Mutating an antibody Fv against a fungal acylphosphatase

An arginine on a surface loop, with a glutamate beside it, is the most distinctive residue of this site on acylphosphatase from Ustilaginomycotina. Nearby helices add a mix of polar and hydrophobic side chains.

The target sequence is: MSSYLYFRVTGLVQGVLFRKSTLQQAHDLQLRGWVRNEPDGSVCGEAAGPTEHVQRLRDYLHIGPREARVDNVDVMFIKHHDISTSTLPIPFEIRS

The starting antibody Fv is: VH: QITLKESGPTLVKPTQTLTLTCTVSGFSSPDDLDHWIRQPPGKALEWLGVILSKGYKLYNAAFMSRLTITKDNSKNQVVLTMNNMDPVDTATYYCARGEKGRPELQYWGQGTLVTVSS VL: DIQMTQSPSSLSASVGDRVTITCKASQDISKYLAWYQQKPGKAPKLLIYDASKRHTGVPDRFSGSGYGTDFTFTISSLQPEDIATYFCQQDLFYPITFGQGTKLEIK

Structure prediction before any mutation:
Amino acid sequence: MSSYLYFRVTGLVQGVLFRKSTLQQAHDLQLRGWVRNEPDGSVCGEAAGPTEHVQRLRDYLHIGPREARVDNVDVMFIKHHDISTSTLPIPFEIRS
Amino acid sequence: QITLKESGPTLVKPTQTLTLTCTVSGFSSPDDLDHWIRQPPGKALEWLGVILSKGYKLYNAAFMSRLTITKDNSKNQVVLTMNNMDPVDTATYYCARGEKGRPELQYWGQGTLVTVSS
Amino acid sequence: DIQMTQSPSSLSASVGDRVTITCKASQDISKYLAWYQQKPGKAPKLLIYDASKRHTGVPDRFSGSGYGTDFTFTISSLQPEDIATYFCQQDLFYPITFGQGTKLEIK
Repeated sequence: MSSYLYFRVTGLVQGVLFRKSTLQQAHDLQLRGWVRNEPDGSVCGEAAGPTEHVQRLRDYLHIGPREARVDNVDVMFIKHHDISTSTLPIPFEIRS
Repeated sequence: QITLKESGPTLVKPTQTLTLTCTVSGFSSPDDLDHWIRQPPGKALEWLGVILSKGYKLYNAAFMSRLTITKDNSKNQVVLTMNNMDPVDTATYYCARGEKGRPELQYWGQGTLVTVSS
Repeated sequence: DIQMTQSPSSLSASVGDRVTITCKASQDISKYLAWYQQKPGKAPKLLIYDASKRHTGVPDRFSGSGYGTDFTFTISSLQPEDIATYFCQQDLFYPITFGQGTKLEIK
């Protein structure tokens, strides 16, 4: 069973390798999607794949890499996502 | 002064579920990172996973399908559950604590050897 | 995952010798490396964090240096009680990963 996640992470989350660490987690979890820095200082992205793996990525976003301070993670989580119709990037990528 | 102690069975049969409890004495904070780490005899340490006080958790992908970590903040207990044990899972199991901004592992339990055999 | 490779795997040295152990990360981990001492039958004990900072109560003879991928741990004058296995560990990225250890013996 696959799920979809949109996320927006706020706090001290840019300039702390947040995107690189998210990329590594998503690759280890075999998730498709992307992550990007936003002009307002947040980190945003989308991920899709096995429900348990999407849930692990969501938990990771609340932890973050060691230099990050995660104040909040806003999510949109959709169970029973039809992965066969997904247009999200494979492999997971950092966007500019 | 923080101390950690692992407790649970020391002998488990193949296919059974292992449950270990780490009891923490001393001060706790929202930033506590509680880890489970194991060391097979004569081998390197293997990180299993971590749990934050709010319940957010992360597992080593190699063990993720059979691993659960939970935390009871009122009892200062961190529980490892590992399903479908196999003889290759024989190891000393440690709990250890670091902090979000200072994640180096300052505090370790004494460890408990878990043997998986018929 | 970030692989941590220690060198050497084992070494023998005399009391008073300068001992050096190296650790190499498979990718840039900045300063985020710790060194641990583990005596037989005991849990690891933190010695060095952030590559070069001594943990509270750690004797001055223990030191660390490095940045990026190449790190060095030094015992300036080996003492008999320093017989142990020493591990490096990166804590920049999950999963946290450990070197395979260096077994240190006297003589």

All structures and binding effects described here are computed, and however reasonable they look, none has been measured. Numbering is sequential along each chain. Antibody residues are marked VH or VL, and unmarked residues, such as that arginine, Arg66, belong to the target. Each variant is made from, and compared with, the working design, the best one so far.

1. VL Leu92 rests against Leu17, and VL Tyr94 makes a backbone hydrogen bond with Gln25. What follows from VL L92F and Y94Q together? Predicted binding is weaker, so the starting design stays. VL Phe92 still meets Leu17, the backbone bond of VL Gln94 goes to Gln24 instead, and VH Lys57 loses its backbone bond with Asp59. The interface may have shifted, but neither mutation can be blamed alone.

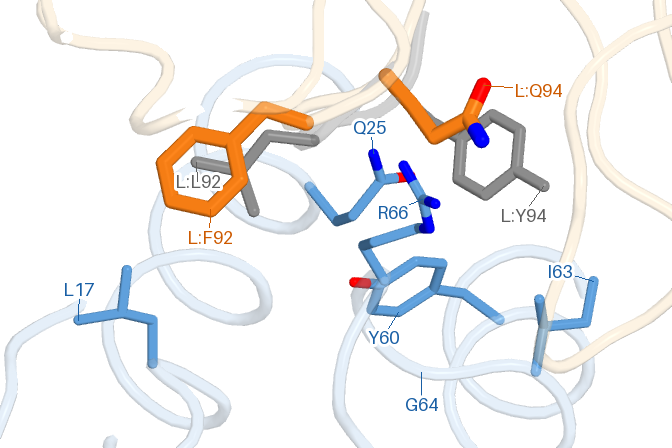
VL Y94Q and L92F are shown with old side chains in gray, new ones in orange and target residues, including Leu17, Gln25 and Tyr60, in blue. Here and below, any dashes link polar atoms that lie close in one sampled model; the text goes by what most predictions agree on, which may be fewer bonds.

2. VH Gly101 only grazes Arg66, and VL Ile29 has no lasting contact with the target. How do VH G101R and VL I29V fare? The modelled interface improves, and both mutations enter the working design. VH Arg101 forms a salt bridge with Glu67 and a backbone hydrogen bond with Arg66, while VH Leu52 now reaches Ile63. The new charge pair is the likeliest reason, although an indirect contribution from VL Val29 cannot be excluded.

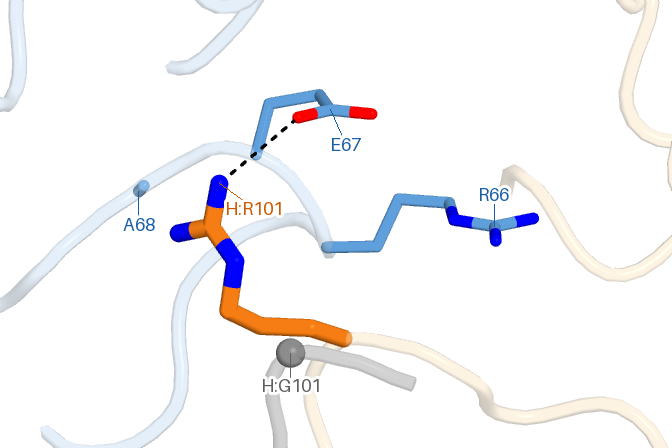
VH G101R is shown with target Arg66, Glu67 and Ala68.

3. VL Asp50 forms a salt bridge with Arg66. What does VL D50Y do? It is predicted to be deleterious and is dropped. VL Tyr50 hydrogen-bonds to Glu67, but the salt bridge is gone, as are some VH contacts with Arg56 and Asp59. A neutral hydrogen bond probably cannot replace a carboxylate next to the target's arginine.

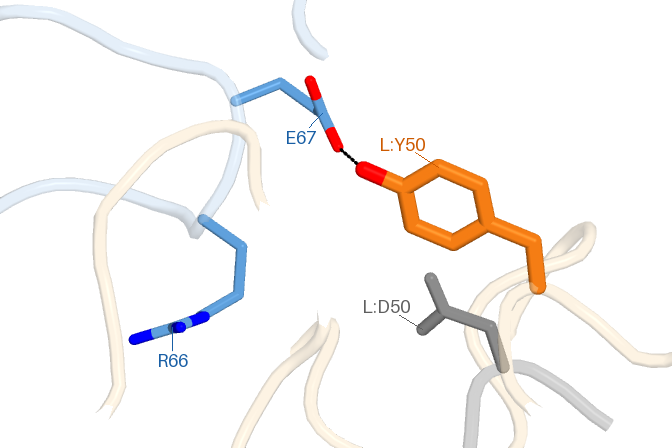
VL D50Y is shown with target Arg66 and Glu67.

4. VH Tyr56 lies against Asp59, His62 and Ile63 and hydrogen-bonds to His62. What happens when VH Y56F removes its hydroxyl? Predicted affinity decreases sharply, and the tyrosine stays. VH Phe56 still touches His62 and Ile63 but makes no hydrogen bond. VH Leu52 and VH Lys100 also leave Ile63, and VH Lys57 loses its bond with Asp59. With these particular neighbours, the hydroxyl may help to seat the surrounding loop.

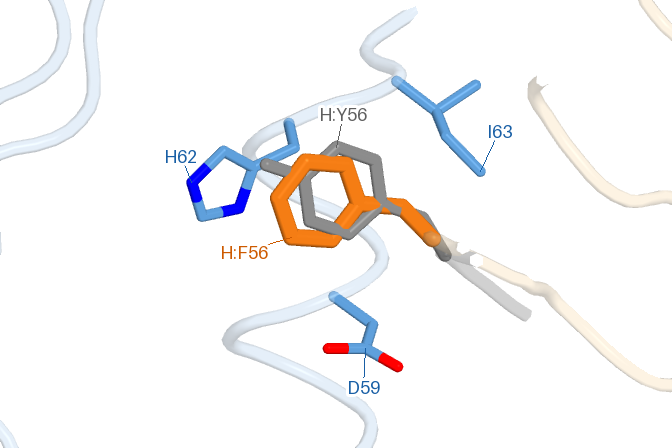
VH Y56F is shown with target Asp59, His62 and Ile63.

5. VL Asp28 makes no consistent contact with the target. What is the effect of VL D28Q? The modelled interface deteriorates greatly, and the mutation is discarded. VL Gln28 does not engage the target either. Elsewhere, several VH side chains lose their hold on Ile63, and VH Arg102 approaches the like-charged Arg66. Contacts at the mutated position do not explain the result.

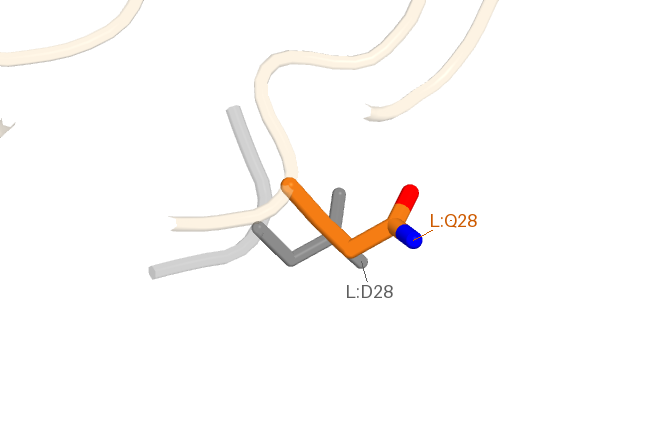
VL D28Q is shown, with no target residue near enough to draw.

6. VH Lys57 leans on Arg56 and has a backbone bond with Asp59, VL Asp28 has no regular partner, and VL Asp50 pairs with Arg66. What comes of VH K57I with VL D28E and D50Y? Predicted binding is much weaker, and none is kept. VH Ile57 only brushes Asp59 and Ile63, and VL Glu28 scarcely reaches Lys20. VL Tyr50 lies on Arg66 and hydrogen-bonds to Glu67. The missing salt bridge probably contributes, as in variant 3, but the shares of the other mutations are unknown.

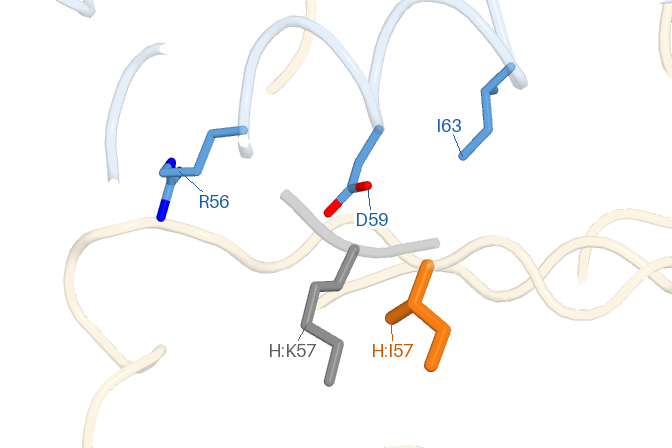
VH K57I is shown with target Arg56, Asp59 and Ile63.

7. VH Tyr56 hydrogen-bonds to His62, while VL Phe93 covers Lys20, Ser21 and Gln24. How does the design respond to VH Y56F plus VL F93Y? The pair is predicted to be highly damaging and is set aside. VL Tyr93 covers the same residues with no new hydrogen bond, and VH Phe56 touches Asp59 and His62 but loses both the bond and Ile63. Given variant 4, the VH mutation could account for the drop.

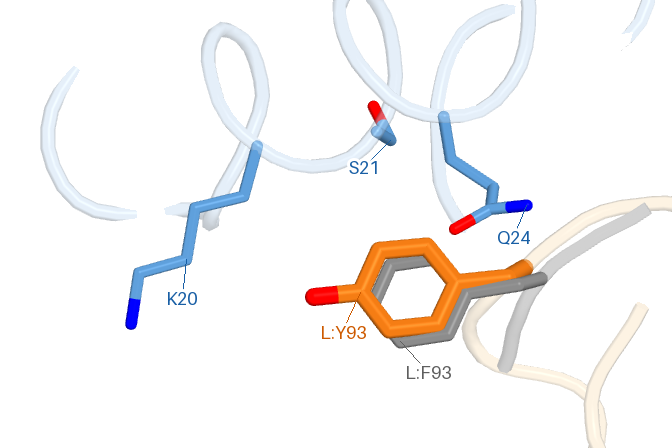
VL F93Y is shown with target Lys20, Ser21 and Gln24.

8. VH Leu58 sits on Tyr60 and Ile63, VH Arg102 skims Arg66, and VL Tyr94 touches Tyr60 and has a backbone bond with Gln25. What do VH L58P, VH R102Y and VL Y94K do together? Predicted affinity decreases, leaving the working design unchanged. VH Pro58 and VL Lys94 keep their predecessors' partners and add Asp59 and Gln24 respectively, while VH Tyr102 finds no stable contact. The cost may lie elsewhere: VH Tyr56 and VH Lys100 both leave Ile63, and the lysine loses its bond to the Pro65 backbone.

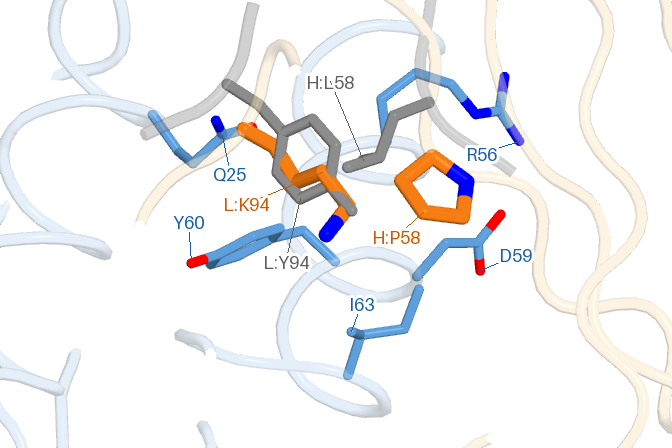
VH L58P and VL Y94K are shown with target residues including Gln25, Tyr60 and Ile63.

9. VH Lys100 touches Ile63 and hydrogen-bonds to the backbone of Pro65, Arg66 and Ala68. What is expected of VH K100Y? The mutation is predicted to be deleterious, so the lysine remains. VH Tyr100 makes no sustained contact with the target. A flexible chain ending in an ammonium group can donate to several backbone carbonyls, which a rigid aromatic side chain probably cannot do here.

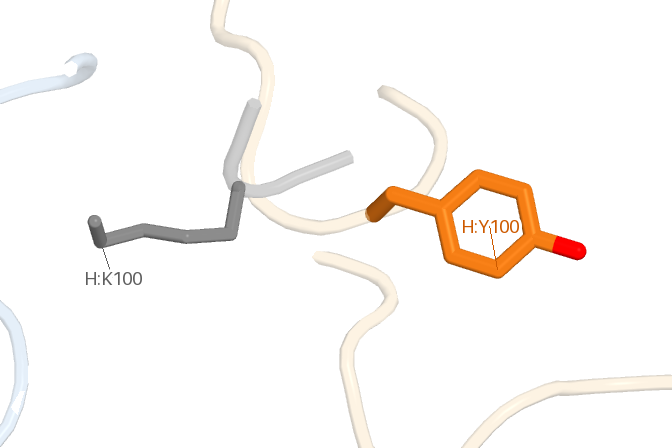
VH K100Y is shown with the old binder laid onto the new pose and no target residue near enough to draw.

10. VH Leu52 touches Ile63, VH Leu58 touches Tyr60 and Ile63, and VH Pro103 lies against Arg66. Where do VH L52I, L58H and P103N lead? Predicted binding is far weaker, and the variant is abandoned. The antibody cannot be placed reliably on the target, so there are no new contacts to interpret and no single mutation to blame.

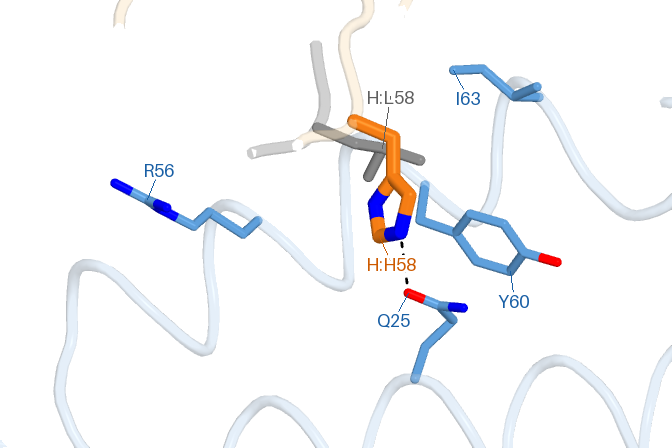
VH L58H is shown with target Gln25, Arg56, Tyr60 and Ile63.

11. VL Gln27 hydrogen-bonds to Gln24. What does VL Q27N change? The modelled interface deteriorates, and the glutamine is retained. VL Asn27 has no persistent target contact, and the backbone bond between VH Lys57 and Asp59 also disappears. Asparagine carries the same amide on a chain one methylene shorter, apparently too short to reach.

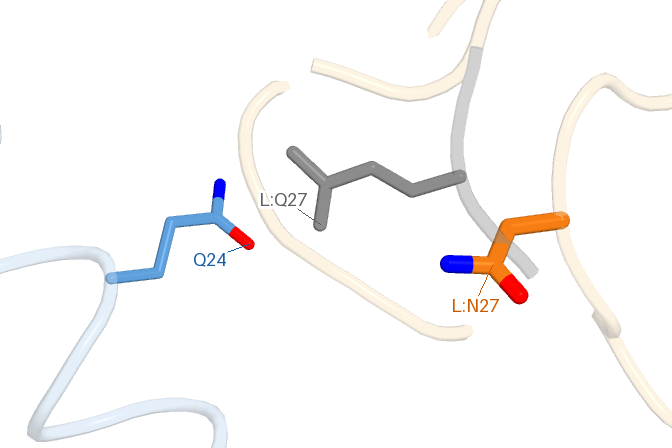
VL Q27N is shown with target Gln24.

12. VH Lys57 contacts Arg56 and Asp59, VH Leu58 sits on Tyr60 and Ile63, and VL Ser30 has no regular partner. What results from VH K57R, VH L58M and VL S30Y? Predicted affinity increases, and all three join the working design. VL Tyr30 settles against Leu17, and VH Met58 against Gln25 and Tyr60. VH Arg57 makes backbone hydrogen bonds with Arg56 and Asp59, though it brings a positive charge near Arg56. Covering the hydrophobic Leu17 plausibly helps, but the three effects cannot be separated.

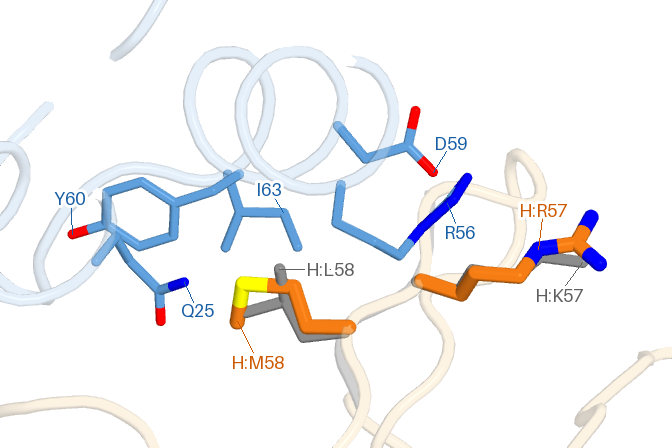
VH L58M and K57R are shown with target residues including Gln25, Arg56, Asp59 and Tyr60.

13. VH Leu52 makes a hydrophobic contact with Ile63. How does the polar replacement VH L52N fare? It is predicted to be advantageous and is carried forward. VH Asn52 keeps the Ile63 contact and adds a hydrogen bond to the His62 backbone. VH Lys100 gains a bond to the Gly64 backbone, and VH Arg101 pairs backbone to backbone with Arg66, while VH Tyr56 and VH Arg57 loosen from Asp59. The amide seems to supply a polar anchor in roughly the space that leucine fills.

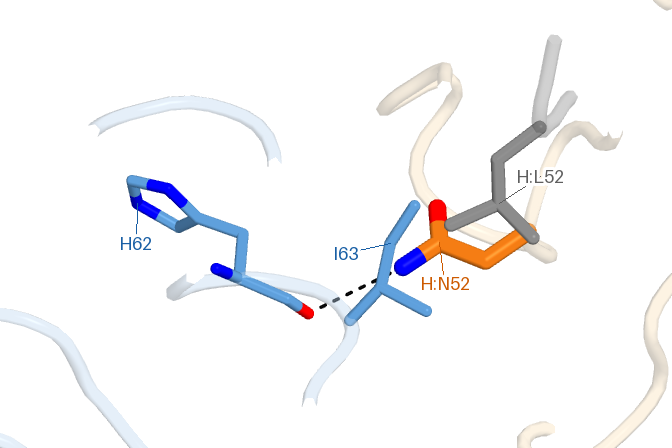
VH L52N is shown with target His62 and Ile63.

14. VH Tyr56 bonds to His62 and touches Ile63, VH Arg102 has a backbone bond with Arg66, and VL Phe93 covers Ser21 and Gln24. What do VH Y56F, VH R102Q and VL F93Y bring? Predicted affinity decreases steeply, and none is adopted. VH Phe56 retains only Ile63, VH Gln102 hardly meets Arg66, and VL Tyr93 adds no partner. VH Asn52 also loses its bond to His62. Looser holds on both His62 and Arg66 may explain the fall.

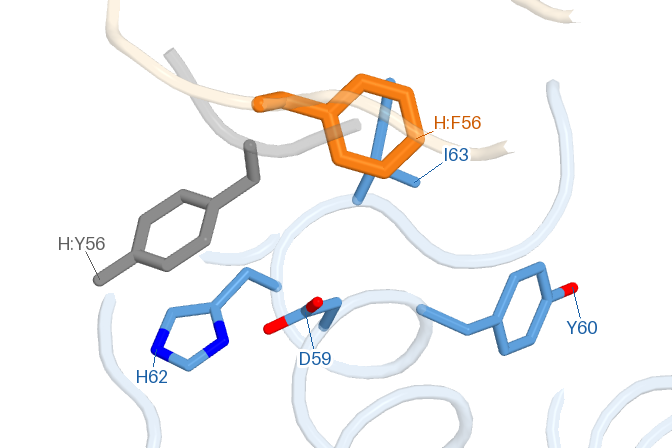
VH Y56F is shown with target Asp59, Tyr60, His62 and Ile63.

15. VH Tyr56 bonds to His62, VH Arg57 now only grazes Asp59 and Ile63, and VH Met58 rests on Tyr60 and Ile63. What if VH Y56F comes with the reversions VH R57K and M58L? The combination is predicted to be neutral, and the working design stands. VH Phe56 lacks the hydrogen bond but stays on His62 and Ile63, and the reverted residues keep the same partners. The hydroxyl appears dispensable when the surrounding contacts survive.

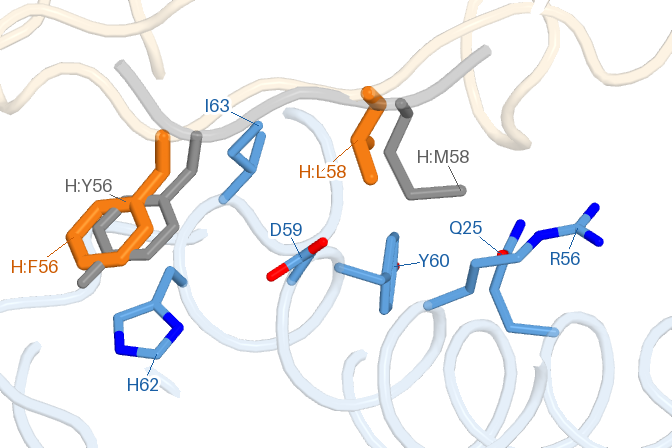
VH M58L and Y56F are shown with target residues including Tyr60, His62 and Ile63.

16. With VH Tyr56 again bonded to His62 and VH Met58 on Tyr60 and Ile63, what do VH Y56F and M58L do by themselves? Predicted binding is about the same, and the working design is not replaced. VH Phe56 touches His62 and Ile63, and VH Leu58 spans Asp59, Tyr60 and Ile63. Comparison with variant 15 suggests that lysine and arginine serve about equally at VH position 57 in this setting.

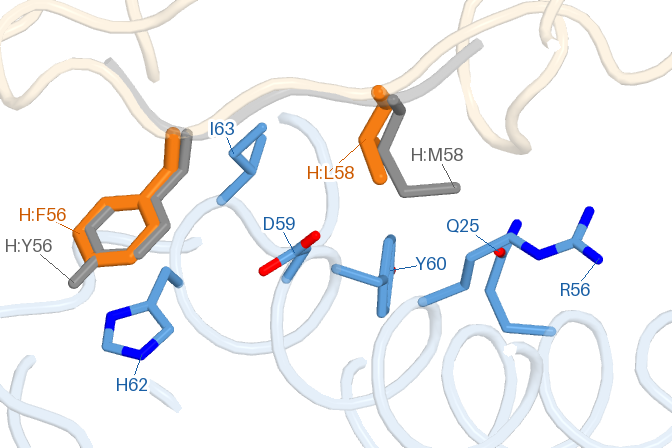
VH M58L and Y56F are shown with target residues including Asp59, Tyr60, His62 and Ile63.

The best design overall is variant 13, which carries VH L52N, K57R, L58M and G101R with VL I29V and S30Y. Its interface is modelled with confidence, and its predicted binding is far stronger than that of the starting design.

Its sequence is: VH: QITLKESGPTLVKPTQTLTLTCTVSGFSSPDDLDHWIRQPPGKALEWLGVINSKGYRMYNAAFMSRLTITKDNSKNQVVLTMNNMDPVDTATYYCARGEKRRPELQYWGQGTLVTVSS VL: DIQMTQSPSSLSASVGDRVTITCKASQDVYKYLAWYQQKPGKAPKLLIYDASKRHTGVPDRFSGSGYGTDFTFTISSLQPEDIATYFCQQDLFYPITFGQGTKLEIK

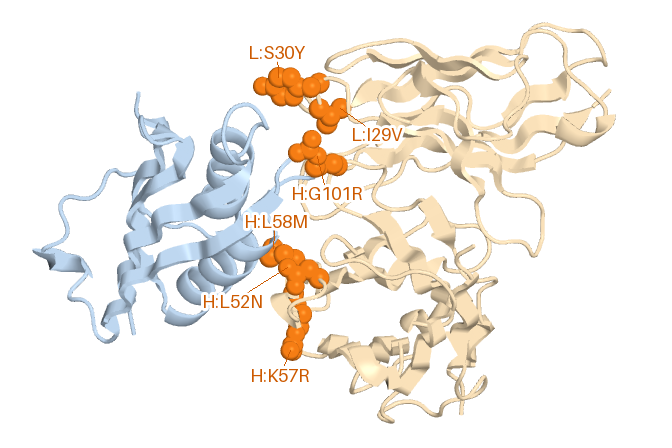
The whole final complex is shown with the target in pale blue, the binder in pale orange and side chains that differ from the start as orange spheres.

The predictions favor a binder that surrounds the Arg66 loop with complementary charges and hydrogen bonds. Carboxylates at VL positions 50 and 91 pair with Arg66, a lysine at VH position 100 donates to the loop's backbone, and an arginine at VH position 101 lies against Glu67.

Around Tyr60, His62 and Ile63, they favor a small amide at VH position 52, an aromatic ring at VH position 56, and methionine or leucine at VH position 58. Tyrosine is the safer ring, since phenylalanine is predicted to be tolerated only in the variants that have both VH Asn52 and VH Leu58. Across the rest of the site, the preferred design covers Leu17 with VL Tyr30, VL Tyr32 and VL Leu92, and sets VL Phe93 and VL Tyr94 along the helix bearing Gln24.

The predictions argue against putting tyrosine in place of VL Asp50 or VH Lys100, and against shortening VL Gln27. They also favor keeping VL Asp28, which shows that a position without a steady target contact is not necessarily free to change.